Scientist: How does a small protein grip a surface where aromatic and aliphatic side chains lie among positive charges? It has to cover the greasy parts while accommodating arginine and lysine. Our target is the LIGANc+ dependent DNA ligase adenylation domain from unclassified Caudoviricetes.

The target sequence is MIRFPRRWNAITCINYLQRKIILNSIAYYKYDKSFVSDSYFDEMSHQLVQMQKDFTGNIEADTEYGYMMYDFDGSTGFDLPDRLFPHDKEYLTQMTEYYIRRHEKPKPVKKTTKTGRRKLF

The starting minibinder, of 69 residues, is DEEIERLIRELEKEIKEIAKKYPDEEKRRKKLVKLVAKAFAASGDPIIPFLFSVKEAADMILEYIRENQ

Co-folded model of the target and the binder:
């Protein structure tokens, strides 16, 4: 289980998991990139489902992406990018692309044998 | 979470100094909020501020201090 700071309320925890799950879903299904293991993604997904189930308020109204994640069952993120409002999809896709580029920069200790334009910052 | 772990590594010296100087958690939090705000402003990386507000990140660091007492 992912542990949160004691000072985070339920909405903060739910918003965080929603953001992480959507970002990783865009990376995986649109860009074929994985930044977490499949088991860690499943752990985040199941934890979000449980936290949304236990939430006493209105997930759809009270959380950042509840409008499209209120019925998320934790099985797959395959359709999540398509459920976003156009503005949110654009923003989250842009952030995902930025995150991918940051993780693709060559590491100083790697002696790349296939140097070239594909290994850029 | 890799992003917060990286932030903690970058600020490790300052975090340790705050933890040593301010045993009171409310004072620690205030100092960590200022530290994180300065770090976010100096960065240029949009990913960390996208993932965490300054206060959210400060609370994660506060939890890190608590766990490593």
């Amino acid at each position: 289980m992912i542990r949160f700071p004691r000072r985070w309320n339920a909405i903060t925890c739910i918003n965080y998991l929603q953001r992480k799950i959507i970002l990783n879903s865009i990376a995986y299904y649109k860009y074929d990139k994985s930044f977490v293991s499949d088991s860690y993604f499943d752990e985040m997904s199941h934890q979000l489902v449980q936290m949304q189930k236990d939430f006493t308020g209105n997930i759809e109204a009270d959380t950042e992406y509840g409008y499209m994640m209120y019925d998320f069952d934790g099985s797959t993120g395959f359709d999540l990018p398509d459920r976003l409002f156009p503005h949110d999809k654009e923003y989250l896709t842009q952030m995902t692309e930025y995150y991918i580029r940051r993780h693709e920069k060559p590491k100083p200790v790697k002696k790349t044998t296939k140097t070239g334009r594909r290994k850029l910052f | 979470d890799e992003e917060i772990e990286r932030l903690i590594r970058e600020l490790e010296k300052e975090i340790k100094e705050i933890a040593k100087k301010y045993p009171d958690e409310e004072k620690r939090r205030k100092k960590l909020v200022k530290l994180v705000a300065k770090a976010f402003a100096a960065s240029g990386d949009p990913i960390i501020p996208f993932l965490f507000s300054v206060k959210e990140a400060a609370d994660m660091i506060l939890e890190y201090i608590r766990e490593n007492q």

Colleague: The structures, and every verdict on whether a change helps or harms binding, are computed rather than measured. Each design is compared with the parent sequence, meaning the best so far.

Scientist: Does Leu51Phe/Glu63Arg improve binding to the target?

Colleague: No, predicted binding is far worse, with no reliable docking. In the parent sequence, Leu51 in helix 3 makes a backbone hydrogen bond with target Arg19, while Glu63 in helix 4 touches target Pro5 and pairs with target Arg6. Added bulk or charge repulsion could be responsible.

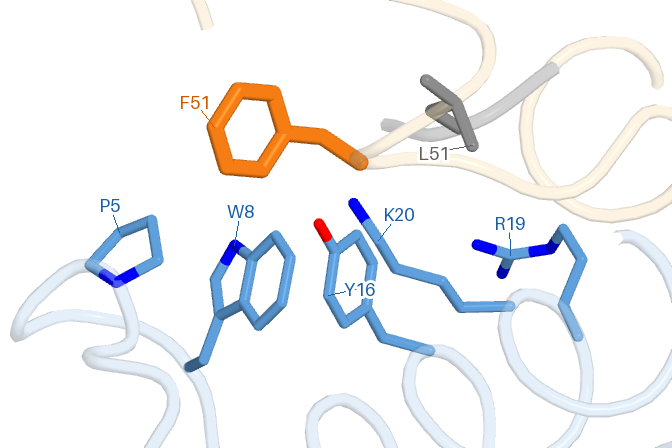
Leu51Phe near target Tyr16, Arg19 and Lys20, with the old side chain gray, the new one orange and target residues blue. In every panel, a dashed line is a polar contact in that particular model; the text counts only contacts that most of the models share.

Scientist: Should Glu56Gln be considered a gain-of-binding variant?

Colleague: No, it is predicted to lose binding heavily and has no dependable placement. Glu56, in helix 4, contacts target Trp8 and Thr12, with a backbone hydrogen bond to that tryptophan and a salt bridge to target Arg19. Glutamine is similar in size but neutral, suggesting that charge matters.

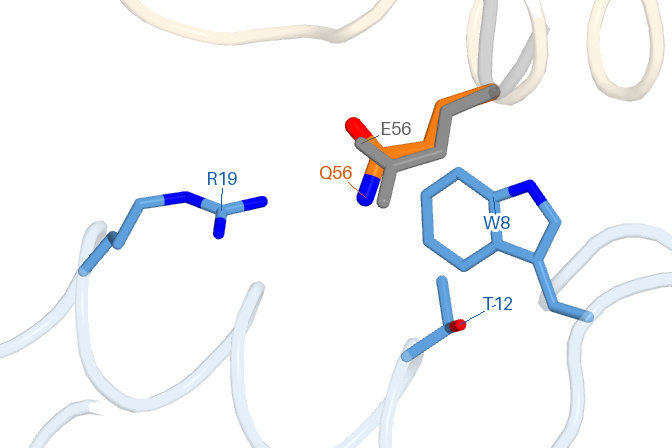
Glu56Gln laid onto the parent pose, beside target Trp8, Thr12 and Arg19.

Scientist: Does Pro46Trp/Glu63Tyr weaken binding?

Colleague: Yes, severely in the prediction, and no convincing complex emerges. Pro46 in helix 3 rests against target Met95 and Tyr98, where tryptophan may not fit. Tyrosine also cannot reproduce Glu63's salt bridge to target Arg6. Either change could account for the loss.

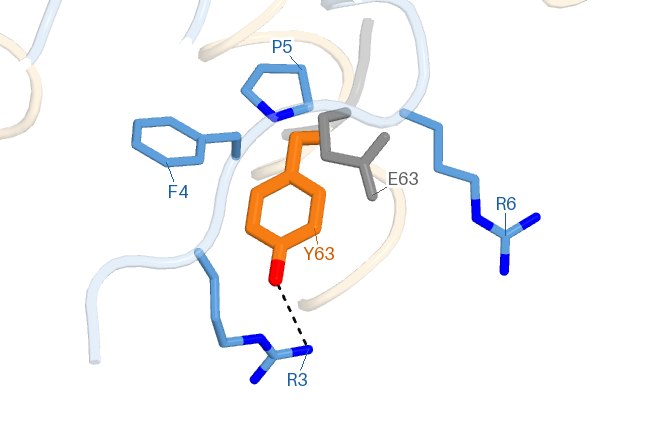
Glu63Tyr beside target Arg3, Phe4, Pro5 and Arg6.

Scientist: Should I expect Glu56Lys to leave binding intact, or change it?

Colleague: Expect a large change for the worse, with the binder's position uncertain. Lysine puts a positive charge where glutamate pairs with target Arg19. Repulsion is plausible, though the glutamine result suggests that losing the acid is enough.

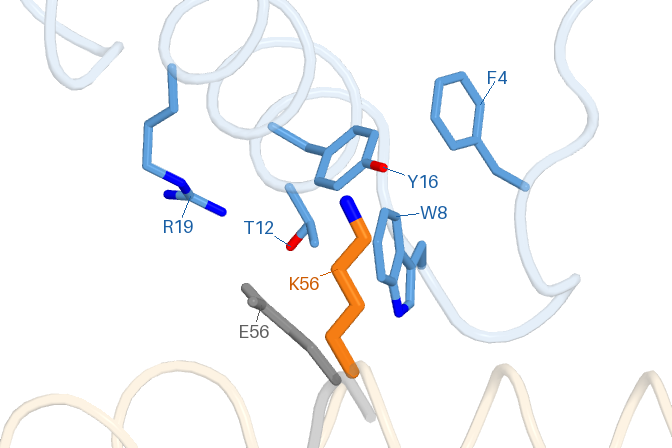
Glu56Lys laid onto the parent pose, near target Trp8, Thr12 and Arg19.

Scientist: Does the Glu56Ser/Met60Leu variant hold on to the target more tightly?

Colleague: Seemingly not; its predicted grip loosens greatly, leaving no trustworthy arrangement. Serine again removes the acid, while branched leucine replaces a flexible helix 4 methionine lying against target Pro5 and Trp8. The missing charge could suffice, so leucine's own effect is unknown.

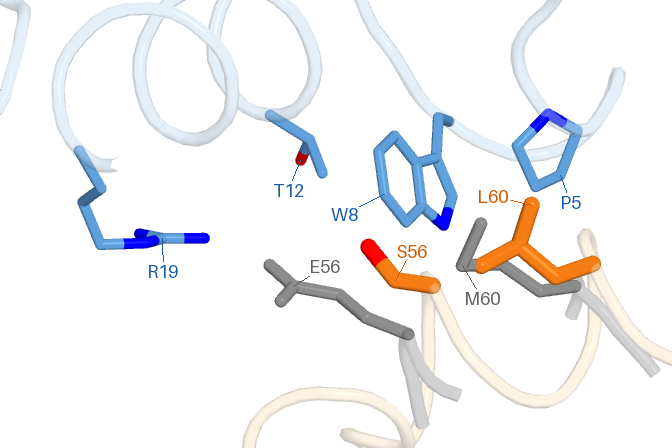
Glu56Ser/Met60Leu laid onto the parent pose, with target Pro5, Trp8, Thr12 and Arg19.

Scientist: Say what Arg29Trp/Lys31Glu does to the interaction with the target.

Colleague: Nothing notable; the modelled interaction holds. In helix 2, tryptophan keeps Arg29's contact with target Arg7 without the like charge, and position 31 has no lasting contact either way. Binder Asp59 gains a salt bridge to that arginine while binder Leu62 loses touch with it, so the effects may cancel. The parent sequence stays.

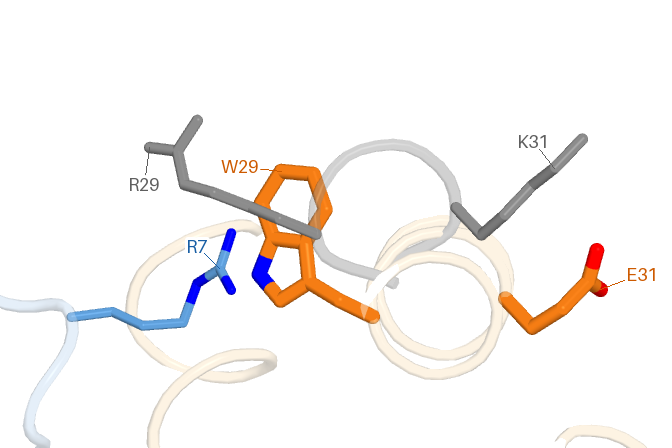
Arg29Trp/Lys31Glu with target Arg7.

Scientist: Does Phe52Tyr improve binding?

Colleague: No, it's predicted to be roughly neutral, and it isn't kept. Either ring at this loop position lies against target Trp8 and Tyr16, so the added hydroxyl appears tolerated without offering much.

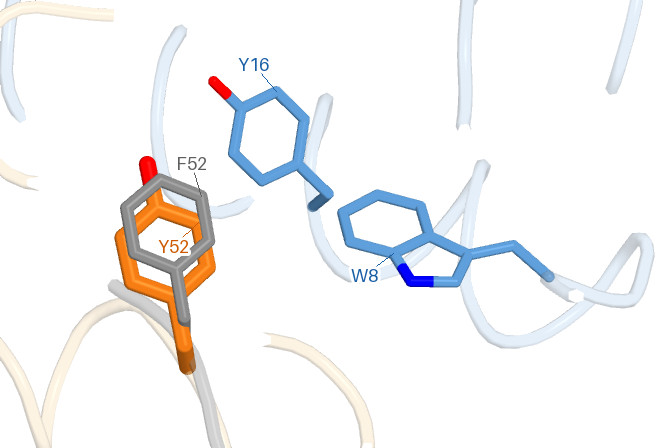
Phe52Tyr beside target Trp8 and Tyr16.

Scientist: Should Ile47Phe count as a gain-of-binding variant?

Colleague: Yes, it gains predicted binding and becomes the parent sequence. Isoleucine in helix 3 touches target Tyr98 and Tyr99, whereas phenylalanine reaches target Leu23, Tyr99 and Arg102. Binder Ile48 also picks up target Arg102, and binder Leu51 settles against target Tyr16 and Lys20. The larger ring probably seats the whole helix better.

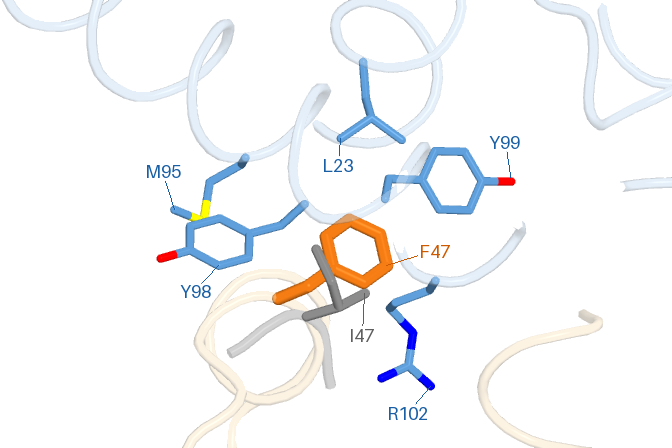
Ile47Phe among target Leu23, Met95, Tyr98, Tyr99 and Arg102.

Scientist: Does Glu56Asp/Glu67Ile weaken binding?

Colleague: No, it strengthens predicted binding, and both changes carry forward. The shorter Asp56 gives up target Thr12 and the salt bridge to target Arg19, but stays against target Trp8 and restores a backbone hydrogen bond there that the Phe47 parent lacks. So the acid seems useful even without that bridge. In helix 4, Ile67 loses the glutamate's pairing with target Arg3. Neither change can take sole credit.

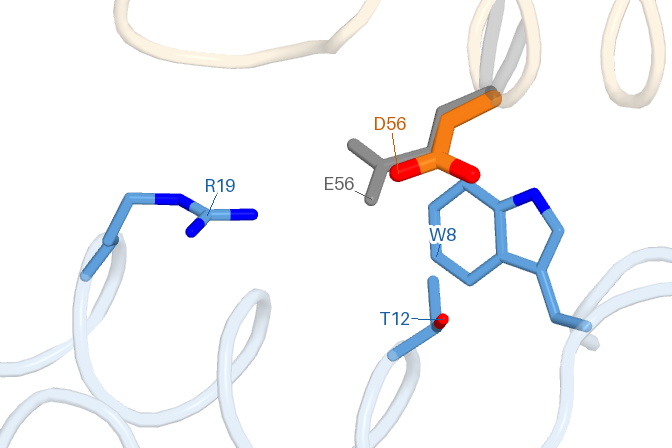
Glu56Asp beside target Trp8, Thr12 and Arg19.

Scientist: Should I expect Asp45Ile to preserve binding, or alter it?

Colleague: Expect it to become much worse. This loop aspartate forms a salt bridge with target Arg102, whereas isoleucine finds no stable partner. The binder shifts, and its Phe47 leaves target Leu23 and Tyr99, suggesting that the bridge positions the neighbouring hydrophobic patch.

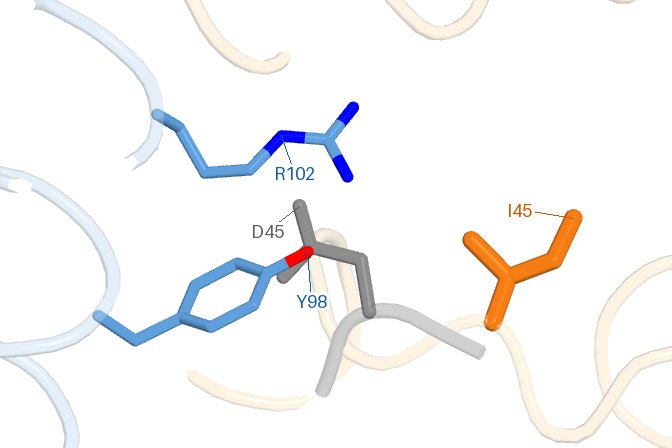
Asp45Ile near target Tyr98 and Arg102.

Scientist: Does the Phe47Met/Asp56Glu variant hold on more tightly?

Colleague: Seemingly not; its computed grip loosens. Methionine touches target Leu23, Tyr98 and Tyr99 but misses Arg102, and binder Ile48 and Leu51 lose their added packing. Glu56 recovers the bridge to target Arg19, apparently without compensating. This fits a preference for the ring, although the two effects aren't separated.

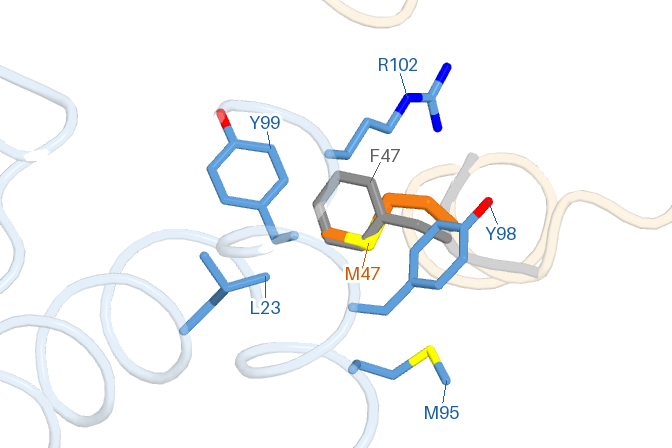
Phe47Met among target Leu23, Met95, Tyr98, Tyr99 and Arg102.

Scientist: Say what Leu62Gln does to the interaction.

Colleague: It loosens the predicted interaction. Leucine in helix 4 lies against target Arg7, while glutamine makes no persistent contact, and binder Glu25 loses its salt bridge to the same arginine. Arginine has a hydrocarbon stem, which a nonpolar neighbour probably suits better.

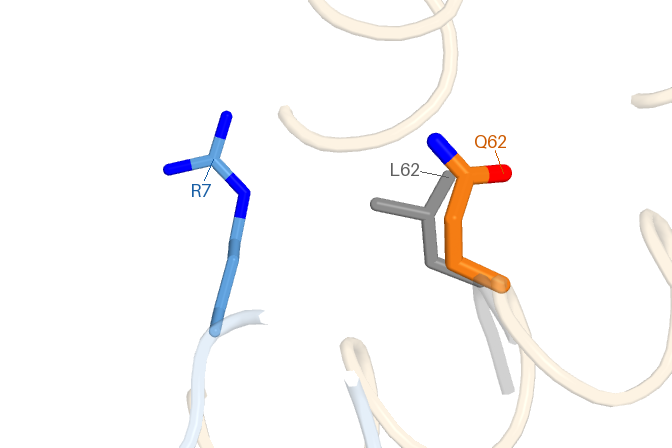
Leu62Gln beside target Arg7.

Scientist: Does Phe40Tyr improve binding to the target?

Colleague: Yes, predicted binding improves, and the change joins the parent sequence. Neither residue at this helix 2 position steadily touches the target. Elsewhere, binder Arg6 gains contact with target Arg102, and binder Phe47 with target Tyr98. The effect may be indirect; the contacts don't explain how the hydroxyl helps.

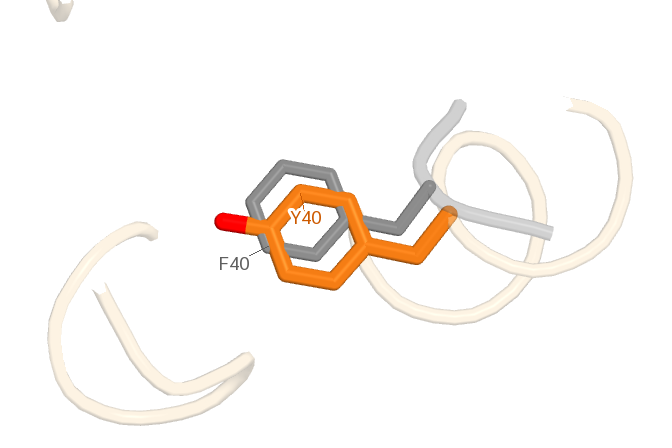
Phe40Tyr, with no target residue close enough to be drawn.

Scientist: Should Glu26Trp be considered a gain-of-binding variant?

Colleague: No, the predicted loss is large. Glu26 in helix 2 pairs with target Arg7, but tryptophan makes no lasting contact, and binder Glu25 loses its bridge too. Binder Asp59 gains one to that arginine, which seems a poor substitute for the two acids.

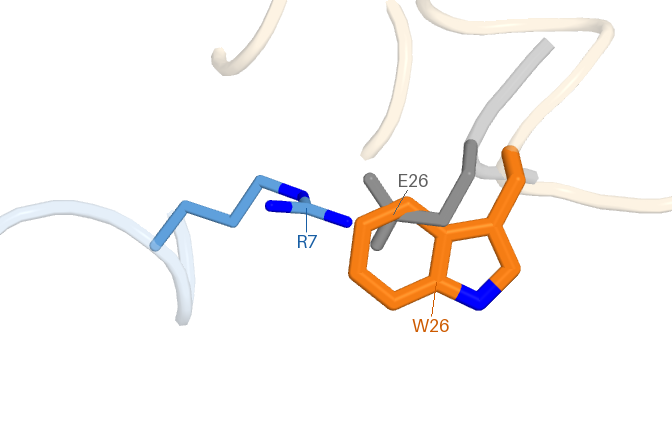
Glu26Trp near target Arg7.

Scientist: Does Asp1Glu/Leu51Glu weaken binding?

Colleague: Yes, sharply in the prediction, with no reliable bound structure. The binder's terminal Asp1 only grazes target Tyr16 and Lys20, whereas Leu51 nestles against both. The cost of burying a charge at 51 is the likelier cause, though it isn't isolated.

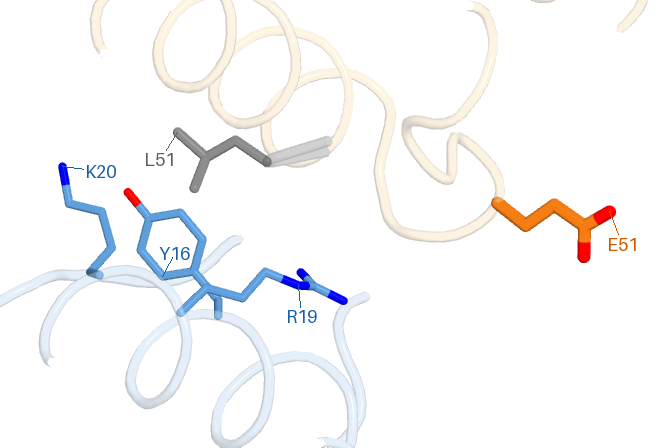
Leu51Glu laid onto the parent pose, beside target Tyr16, Arg19 and Lys20.

Scientist: Should I expect Leu51Asp/Arg66Glu to leave binding intact, or change it?

Colleague: Expect a steep decline, and no clear docking. Arg66 in helix 4 touches target Arg6 despite their like charges, so an acid there looks reasonable. But aspartate removes Leu51's nonpolar surface from target Tyr16 and Lys20, which may outweigh any benefit.

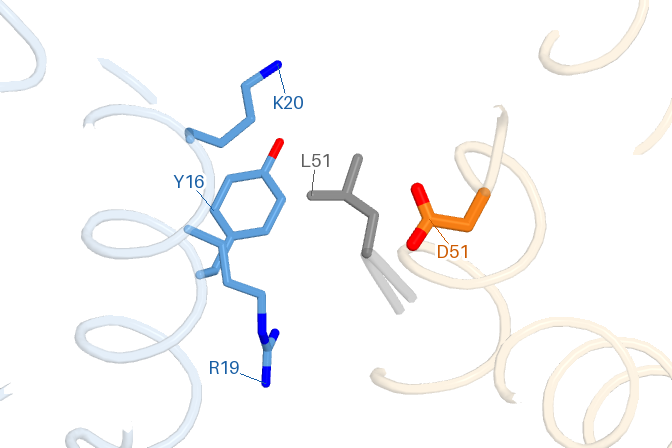
Leu51Asp laid onto the parent pose, beside target Tyr16, Arg19 and Lys20.

Scientist: Does the Asp1Arg/Phe52Glu variant hold the target more tightly?

Colleague: Seemingly not; its modelled grip is far looser and its placement unresolved. Glutamate removes the ring that meets target Trp8 and Tyr16, which the tolerated tyrosine preserves. Arginine at the binder's tip might also repel target Lys20.

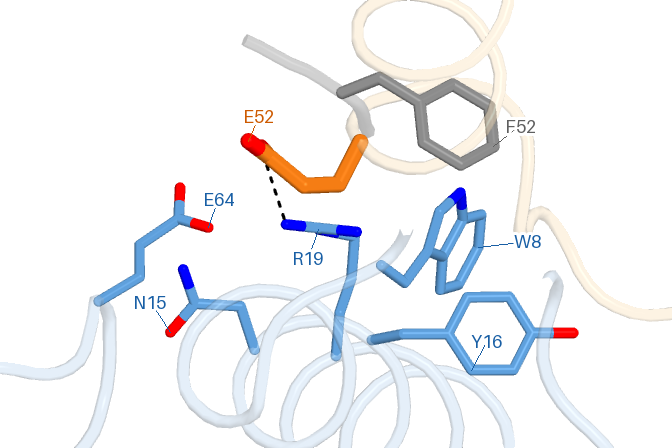
Phe52Glu near target Trp8, Tyr16 and Arg19.

Scientist: Say what Asp56Ser/Glu63Leu does to the interaction.

Colleague: It greatly loosens the predicted interaction, leaving no credible pose. In the parent sequence, Asp56 touches target Trp8 and shares a backbone hydrogen bond with it, while Glu63 rests on target Pro5. Losing two acids beside an arginine-rich loop probably hurts, consistent with the other changes that remove the acid at 56.

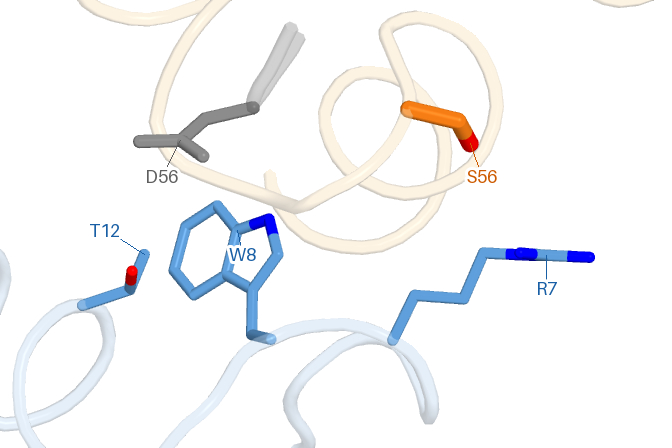
Asp56Ser laid onto the parent pose, near target Arg7, Trp8 and Thr12.

Scientist: Which design comes out best overall?

Colleague: The one carrying Phe40Tyr/Ile47Phe/Glu56Asp/Glu67Ile. It is predicted to bind far better than the start, with a confidently modelled interface.

Its sequence is DEEIERLIRELEKEIKEIAKKYPDEEKRRKKLVKLVAKAYAASGDPFIPFLFSVKDAADMILEYIRINQ

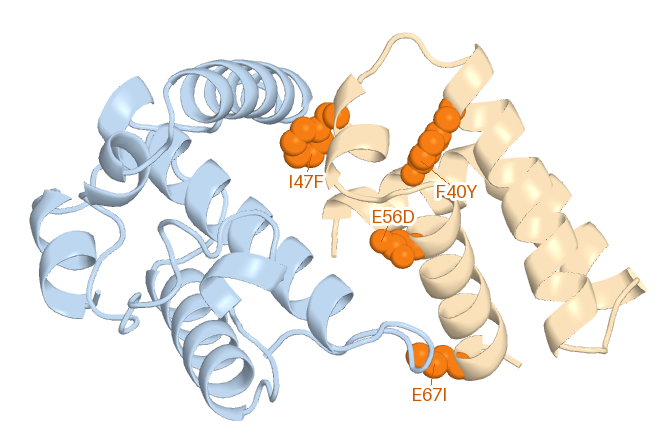
The final complex, with the target pale blue, the binder pale orange and side chains that differ from the start as orange spheres.

Scientist: What does this target want from a binder?

Colleague: The predictions favor a nonpolar centre. Binder Pro46, Phe47 and Phe50 together cover the patch around target Leu23, Met95 and Tyr98, with phenylalanine the best tried at 47. Leu51 meets target Tyr16 and Lys20, and either phenylalanine or tyrosine at 52 meets target Trp8 and Tyr16.

Around that centre, they favor binder acids: Asp45 facing target Arg102, Glu26 facing target Arg7, and a carboxylate at 56 beside target Trp8. Nonpolar Leu62 suits target Arg7 as well, and binder Tyr40 appears to help indirectly. Aspartate's advantage at 56 is less certain, since it arrives together with Ile67.

They argue against removing those acids, making position 62 polar or, on the evidence of paired changes, putting acids at 51 or 52. Even on this positively charged site, negative charge seems to belong around the hydrophobic contacts rather than in place of them.